Side-chain preferences of a minibinder against termite heat shock protein beta-11

The surface that the binder covered on heat shock protein beta-11, from Termitoidae, was a patch of strands and loops in which tyrosines and cysteines lay among aliphatic and charged residues. All structures and binding outcomes described here were computed predictions, with no measurements behind them.

Target sequence: MGEVEELALESRGCVVSYSSSSCGSYDECSKIIDGQRNTYWCTTGLYPQVFILTFPNPVIISSVKIRSYFVRLISLEKSSAESPQRFEYVCETELDVTDHCHQVESLHEAKFIARHLRFTIKSGYDHICAVYRVEVHGVQNKSGGDEIRDDETDIPESVGLVTTPKRQAGRN

Starting minibinder, of 67 residues: GPLKLRVRIKNIEDASKTILRKLEQIAFFAIIAFLYDDDDDDDDDDYRENYVKLDGKEYVISVEKLQ

This is the structural model for those sequences.
């Protein structure tokens, strides 16, 4: 069992495998996992707005925290499937409005296993809202048999999941 | 003295009212991002640009700290 560490970072292989809208370039939503507090993703269309974080391998998550502005109702779902499908409910949180500072909220603080996390912003305090960072803490699941290299090659599977284009509206 | 910021949005000559309204909200998000820059001992944090694309056109929102 390894140490608890921040898992939702591009430097750790986490990707945004889907986002429902963006106010910038194609990969603007990835700014919420670049490790910076001064970058952000904002919505540009109607609620609900969705993004999916995908880890290179299943992880044991112990906490999920969000830094945002004007988010009101947000739900969290999990999946351990190979691709970002078959999501299960985890929790739903209503954030308080803030004035000139980040909303900082712990969405979940109990352990679960996941490879994909789907965040659904169901409503906000204005027509658009922003997410500055998502912090996921937990442990890499290294002792599972799904990474054994006997007669199979499993490494390309995680790369293949990242290449799935899920920028279309309404798929979550 | 109190913190003073200058915010400018470039390339807005032909922007619709709907686009301008979105840009104003995004400028507010950029101000919030600027306030959360944790590198307090780096003078390079007095100016920041944010690139925003709406409906295929790119806009630039700049935030600058004033003395």
């Amino acid at each position: 069992m390894g140490e608890v560490e921040e898992l939702a970072l591009e430097s750790r292989g986490c990707v945004v495998s889907y986002s429902s809208s963006s106010c910038g370039s194609y990969d603007e939503c990835s700014k919420i996992i670049d490790g910076q507090r001064n970058t952000y993703w904002c919505t540009t269309g109607l609620y609900p707005q969705v993004f999916i974080l995908t880890f290179p391998n299943p992880v044991i998550i112990s906490s999920v925290k969000i830094r945002s502005y004007f988010v009101r109702l947000i739900s969290l779902e999990k999946s351990s499937a190979e691709s970002p499908q078959r999501f299960e409910y985890v929790c739903e949180t209503e954030l308080d409005v803030t004035d000139h500072c980040h909303q900082v909220e712990s969405l979940h603080e109990a352990k679960f296993i996941a490879r994909h996390l789907r965040f659904t912003i169901k409503s906000g305090y204005d027509h658009i809202c922003a997410v500055y960072r998502v912090e996921v803490h937990g442990v890499q699941n290294k002792s599972g048999g799904d990474e054994i290299r006997d007669d199979e090659t499993d490494i390309p599977e995680s790369v293949g999941l990242v290449t799935t284009p899920k920028r279309q509206a309404g798929r979550n | 003295g109190p913190l003073k910021l200058r915010v400018r949005i470039k390339n807005i000559e032909d922007a619709s009212k709907t686009i301008l309204r979105k840009l104003e909200q995004i400028a507010f998000f950029a101000i919030i991002a600027f306030l959360y820059d944790d590198d307090d001992d780096d003078d390079d944090d007095d100016y920041r640009e944010n690139y925003v694309k709406l409906d295929g056109k790119e806009y630039v929102i700049s935030v600058e700290k004033l003395q």

The binder met this surface with its first helix and second strand. Each step mutated the working design, meaning the best design up to that point, and only improvements were carried forward.

The first step combined I26L and F29Q in the helix with K53R in the strand. I26 had touched target C42, F29 had sat among target Y40, C42, Y69, F70, I128, C129 and A130, and K53 had shared a backbone hydrogen bond with target C23. The variant's predicted hold was far weaker, and it could not be reliably placed on the target. Losing the extensive contacts of F29 was a plausible cause, although no mutation was isolated.

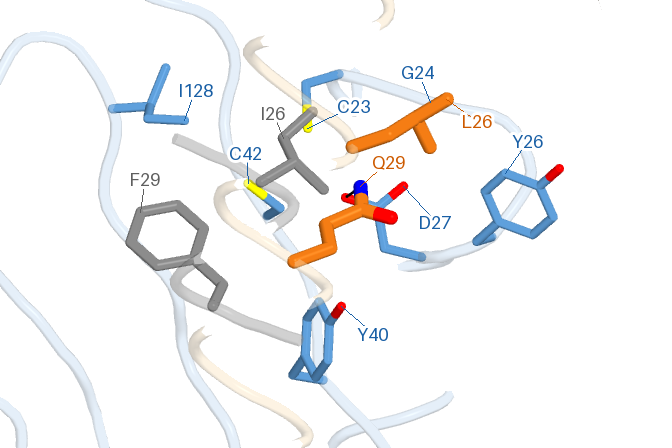
F29Q and I26L near target Y40, C42 and I128, with old side chains gray, new ones orange and target residues blue. Throughout, dashed lines are the polar contacts of just the one model drawn; only those that persist from model to model count as bonds in the text.

Step two made F29M alone, replacing the ring in that largely hydrophobic pocket. The computed outcome was a loss of binding, with no dependable pose. Methionine is nonpolar but flexible, so the pocket probably favored the ring's shape as well as its hydrophobicity.

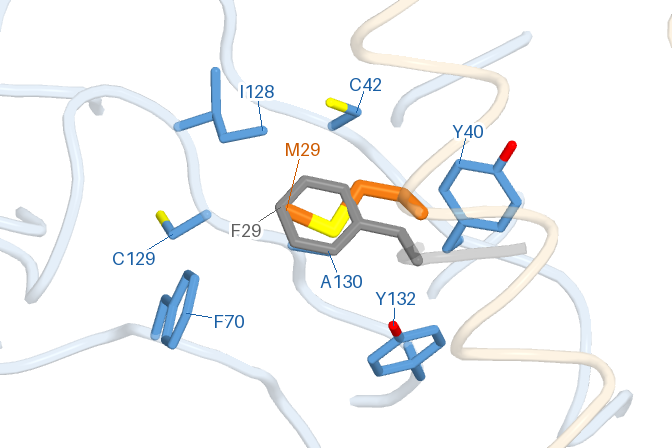
F29M among target Y40, C42, F70 and I128.

Step three, D38Q, neutralized a helix residue that had formed a salt bridge with target R37. Predicted binding stayed about the same, and D38 was retained. Q38 found no lasting partner, while binder Y36 traded contacts with target C101 and the H102 backbone for hydrogen bonds to target R37 and R67. The bridge was apparently dispensable or compensated.

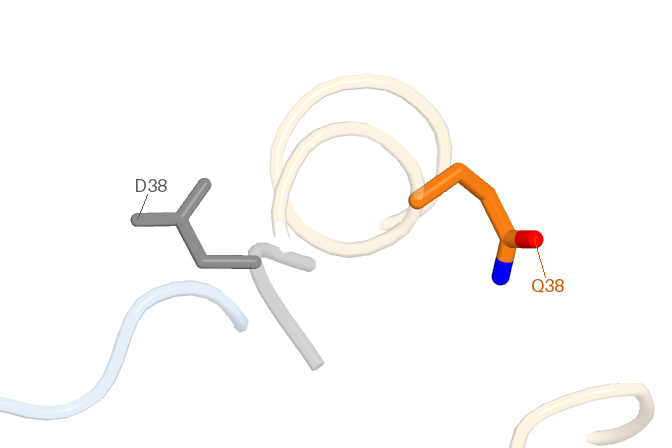
D38Q, with the old binder laid onto the new pose.

Step four paired F28Y and L35N in the helix, where F28 had rested against target Y69 and H100, and L35 had grazed the same histidine. The modelled grip loosened, and the binder's position became uncertain. Both mutations added polarity, but their effects could not be separated.

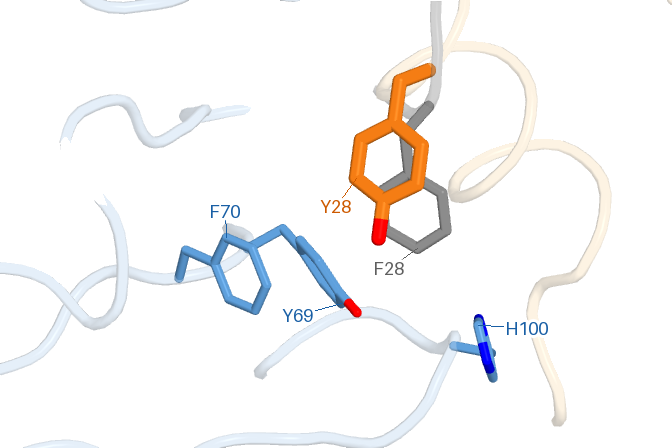
F28Y beside target Y69, F70 and H100.

In step five, F29D replaced the ring lying against target Y40, Y69 and I128 with a short acidic side chain. The predicted hold was far weaker, and no trustworthy pose emerged. Aspartate would probably leave the pocket underfilled and make the binder pay for burying a charge.

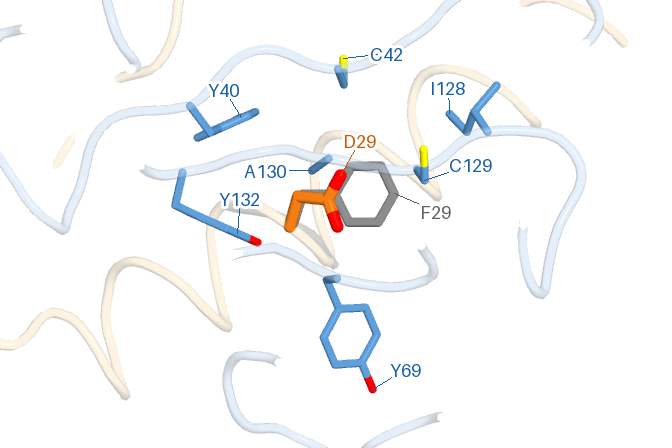
F29D among target Y40, Y69 and I128, with the variant laid onto the earlier design's pose.

Step six, L54M, altered a strand residue that had leaned on target T44. The outcome was a predicted loss of binding. There were no reliable contacts to explain it, though branched leucine may have supported the strand better.

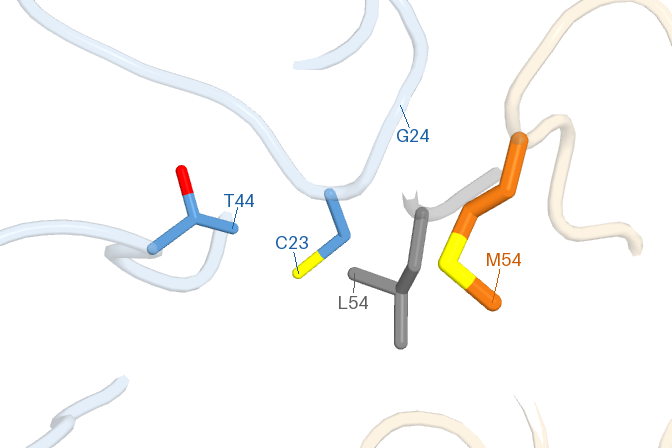
L54M near target C23, G24 and T44.

Step seven, I26F, put an aromatic ring where isoleucine had touched target C42. Computed binding went down, and the pose was unresolved. A broad, rigid ring may have fitted poorly against this target loop.

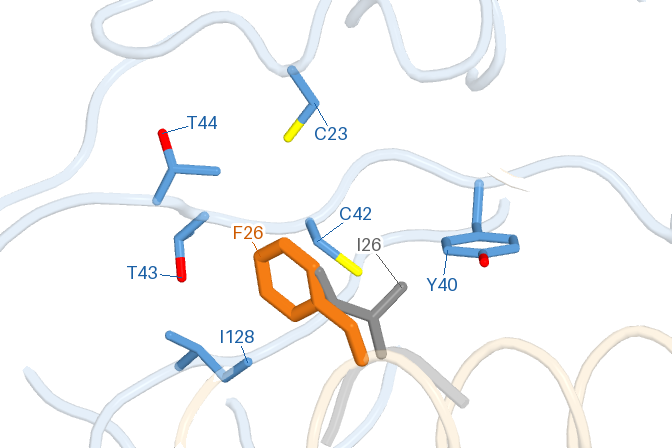
I26F near target Y40, C42 and I128.

Step eight combined F29Y, N50S and K53L. F29 had filled the pocket, while in the strand N50 had brushed target Y40 and K53 had met target C23 and G24. The predicted grip loosened, leaving no credible placement. The pocket may have had no place for a hydroxyl, but the strand mutations could also have been responsible.

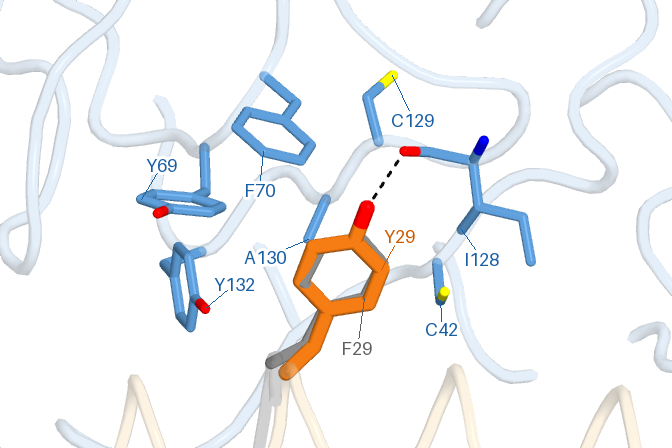
F29Y among target C42, Y69, I128 and Y132.

Step nine, Q25R, changed a helix glutamine that had hydrogen-bonded to target D126 and touched target I128. The predicted hold was stronger, and the variant became the working design. R25 lay against both residues and formed a salt bridge with the aspartate. Arginine probably suited this loop by pairing with its charge while preserving the nonpolar contact.

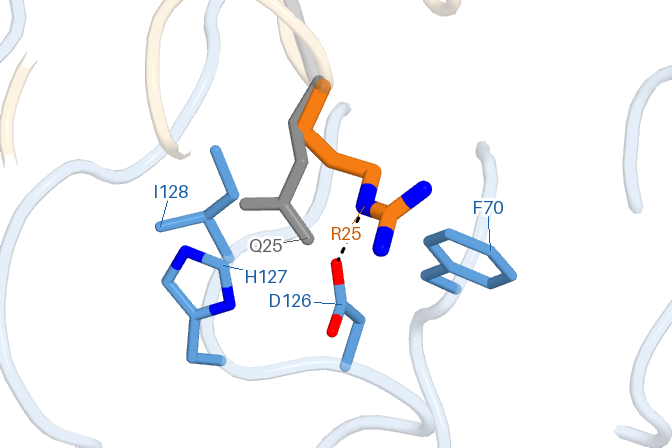
Q25R beside target D126 and I128.

Step ten made I26R, at a residue that now touched target C42 and I128. The computed outcome was a large loss of binding, without a settled pose. In this design, the helix may have been unable to bring the new charge to a partner.

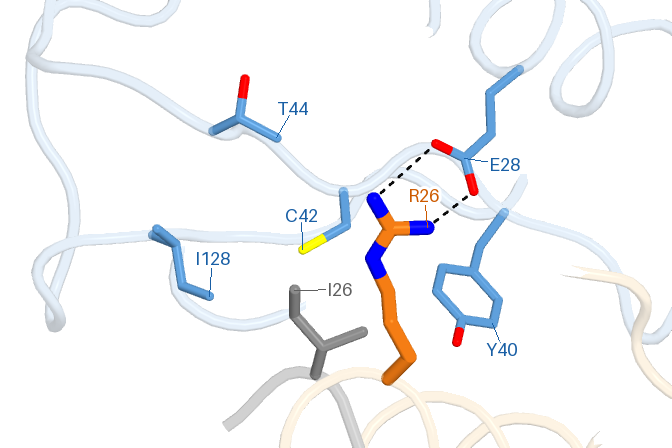
I26R near target E28, C42 and I128.

Step eleven brought together A30V, D38E and L54P, at residues that had contacted target Y40, R37 and T44, respectively. Predicted binding went down sharply, and the complex could not be modelled with confidence. Proline may have disrupted the strand, or valine crowded the helix face.

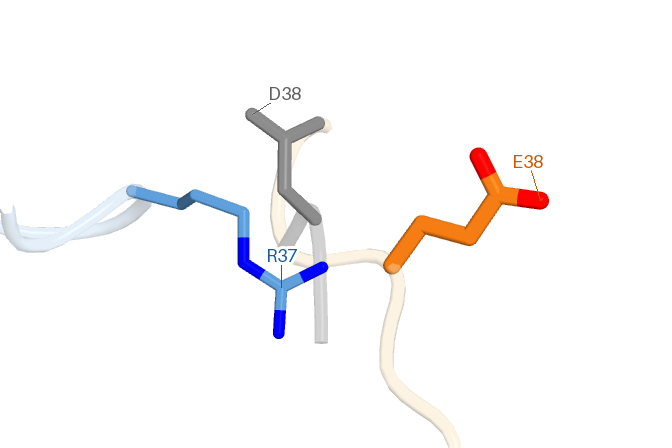
D38E beside target R37.

Step twelve combined K22R, D38N and Y51R. In the helix, K22 had hydrogen-bonded to the target T44 backbone and D38 had paired with target R37; in the strand, Y51 had skimmed target S25. The modelled grip loosened greatly. R22 lost the hydrogen bond and N38 the salt bridge, while R51 gained a backbone hydrogen bond with target K31. Bonds from binder Y36 to target H102 and binder D37 to target N38 also disappeared, so the damage may have been cumulative.

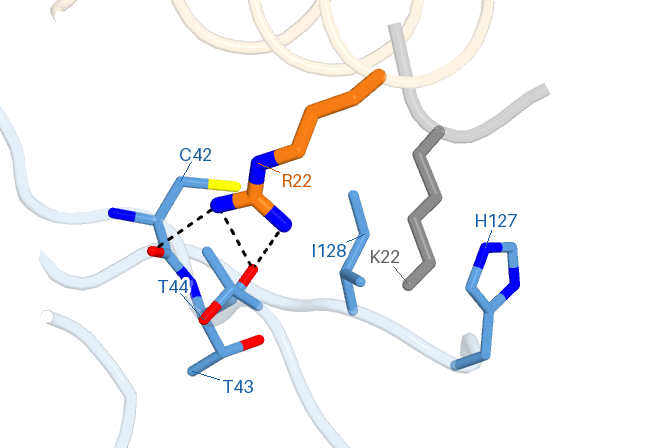
K22R near target T44, H127 and I128.

Step thirteen, K22I, removed the lysine that had reached target T44 and H127. The predicted hold was essentially unchanged, and K22 stayed. I22 only brushed target H127 and I128, and binder I26 gained contact with target C23. The lysine's hydrogen bond thus seemed inessential.

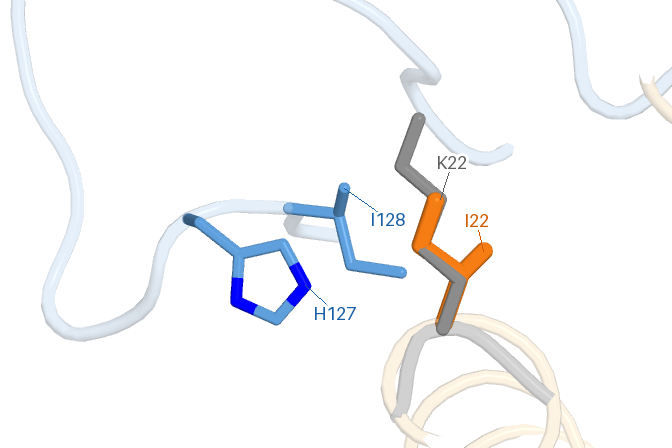
K22I near target H127 and I128, with the old binder laid onto the new pose.

Step fourteen paired Y36Q with K53L. In the helix, Y36 had lain against target R37, C101 and H102, bonding to the histidine's backbone, while K53 had adjoined target C23 and G24. The outcome was a predicted loss of binding. Q36 still touched target C101 and H102, but L53 made only faint contact. Both positions lost their hydrogen bonds, and either could have contributed.

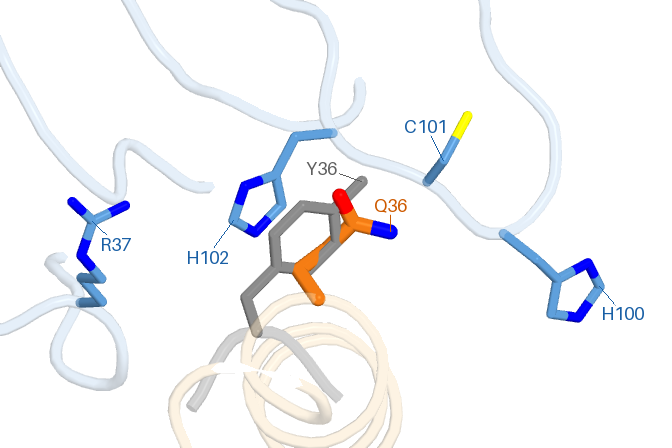
Y36Q near target R37, C101 and H102.

Step fifteen made F28E and L35Q, where F28 had covered target Y69 and H100 and L35 had just reached the latter. Computed binding went up, and both mutations joined Q25R in the working design. E28 kept both neighbors and hydrogen-bonded to each, whereas Q35 remained peripheral. The gain may have come from engaging the polar groups on those rings, although neither mutation was tested alone.

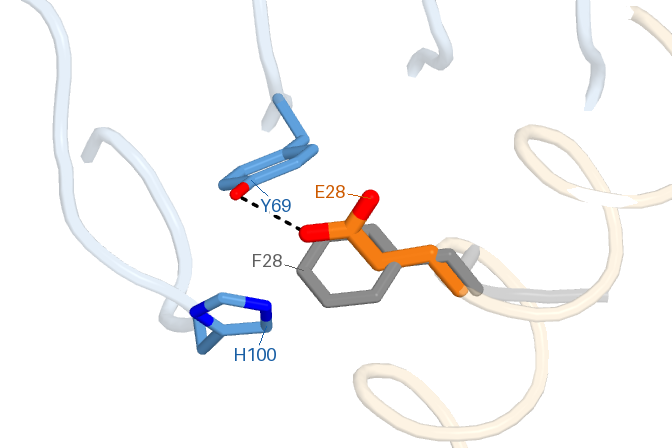
F28E beside target Y69 and H100.

Step sixteen combined F29M, Y36W and D37R in the helix. F29 had occupied the pocket, Y36 had touched target R37 and H102, and D37 had hydrogen-bonded to target N38. The predicted grip loosened. In a shifted pose, W36 reached target R37, R67, H102 and R133, but M29 lost target Y40 and C42, and binder R37 made only glancing contact. The poorer pocket fit was a likely contributor, given the result of F29M alone.

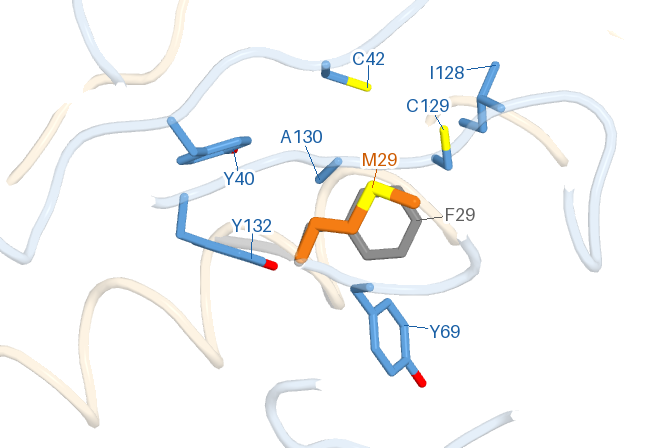
F29M among target Y40, C42, Y69 and I128, with the old binder laid onto the new pose.

Step seventeen made I26R, I32L and Y36W along the helix. I26 had touched target C42 and I128, I32 had met target Y69, H100, C101 and Y132, and Y36 had contacted target R37 and H102. The predicted hold was stronger, and all three were kept. The pose shifted, and R26 formed a salt bridge with target D27 while retaining the isoleucine's neighbors. L32 exchanged target Y132 for H102, W36 lay against target R37, R67, H102 and R133, and binder Y51 and E58 reached target Y26. Binder K22 and E28 lost their hydrogen bonds to target T44 and H100, respectively. Tryptophan's broad ring plausibly suited the arginines, and the shift may have given R26 a partner it lacked in step ten, but the gain could be assigned only to the combination.

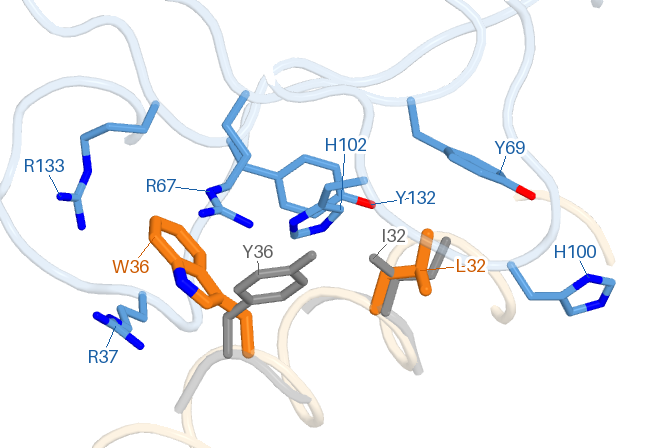
I32L and Y36W near target R37, R67, H102 and R133, with the old binder laid onto the new pose.

This variant was the best overall, carrying Q25R, I26R, F28E, I32L, L35Q and Y36W. Its interface was modelled confidently, and its predicted binding was far better than that of the starting design.

Final sequence: GPLKLRVRIKNIEDASKTILRKLERRAEFAILAFQWDDDDDDDDDDYRENYVKLDGKEYVISVEKLQ

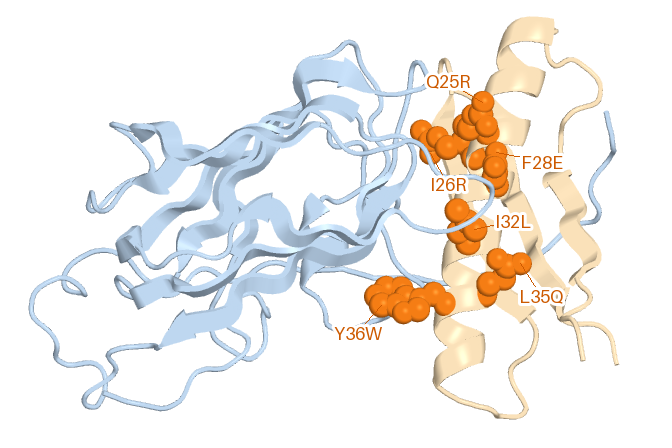
The final complex, with the target pale blue, the binder pale orange and side chains that differ from the start as orange spheres.

Taken together, the predictions favored a helix anchored by phenylalanine at binder position 29, in the pocket around target Y40, C42, Y69 and I128. They favored arginine at 25, facing target D126, and glutamate at 28, facing target Y69, the latter tested only alongside glutamine at 35. Arginine at 26, leucine at 32 and tryptophan at 36 were favored as a set, reaching from target D27 to the target's arginine cluster. Binder positions 22 and 38 each tolerated the loss of a polar contact. The predictions argued against replacing F29, replacing L54, or placing phenylalanine or arginine at 26 without accompanying changes. Every variant that altered the second strand also fared worse, although most carried helix mutations too, so the cautious reading was to leave that strand intact.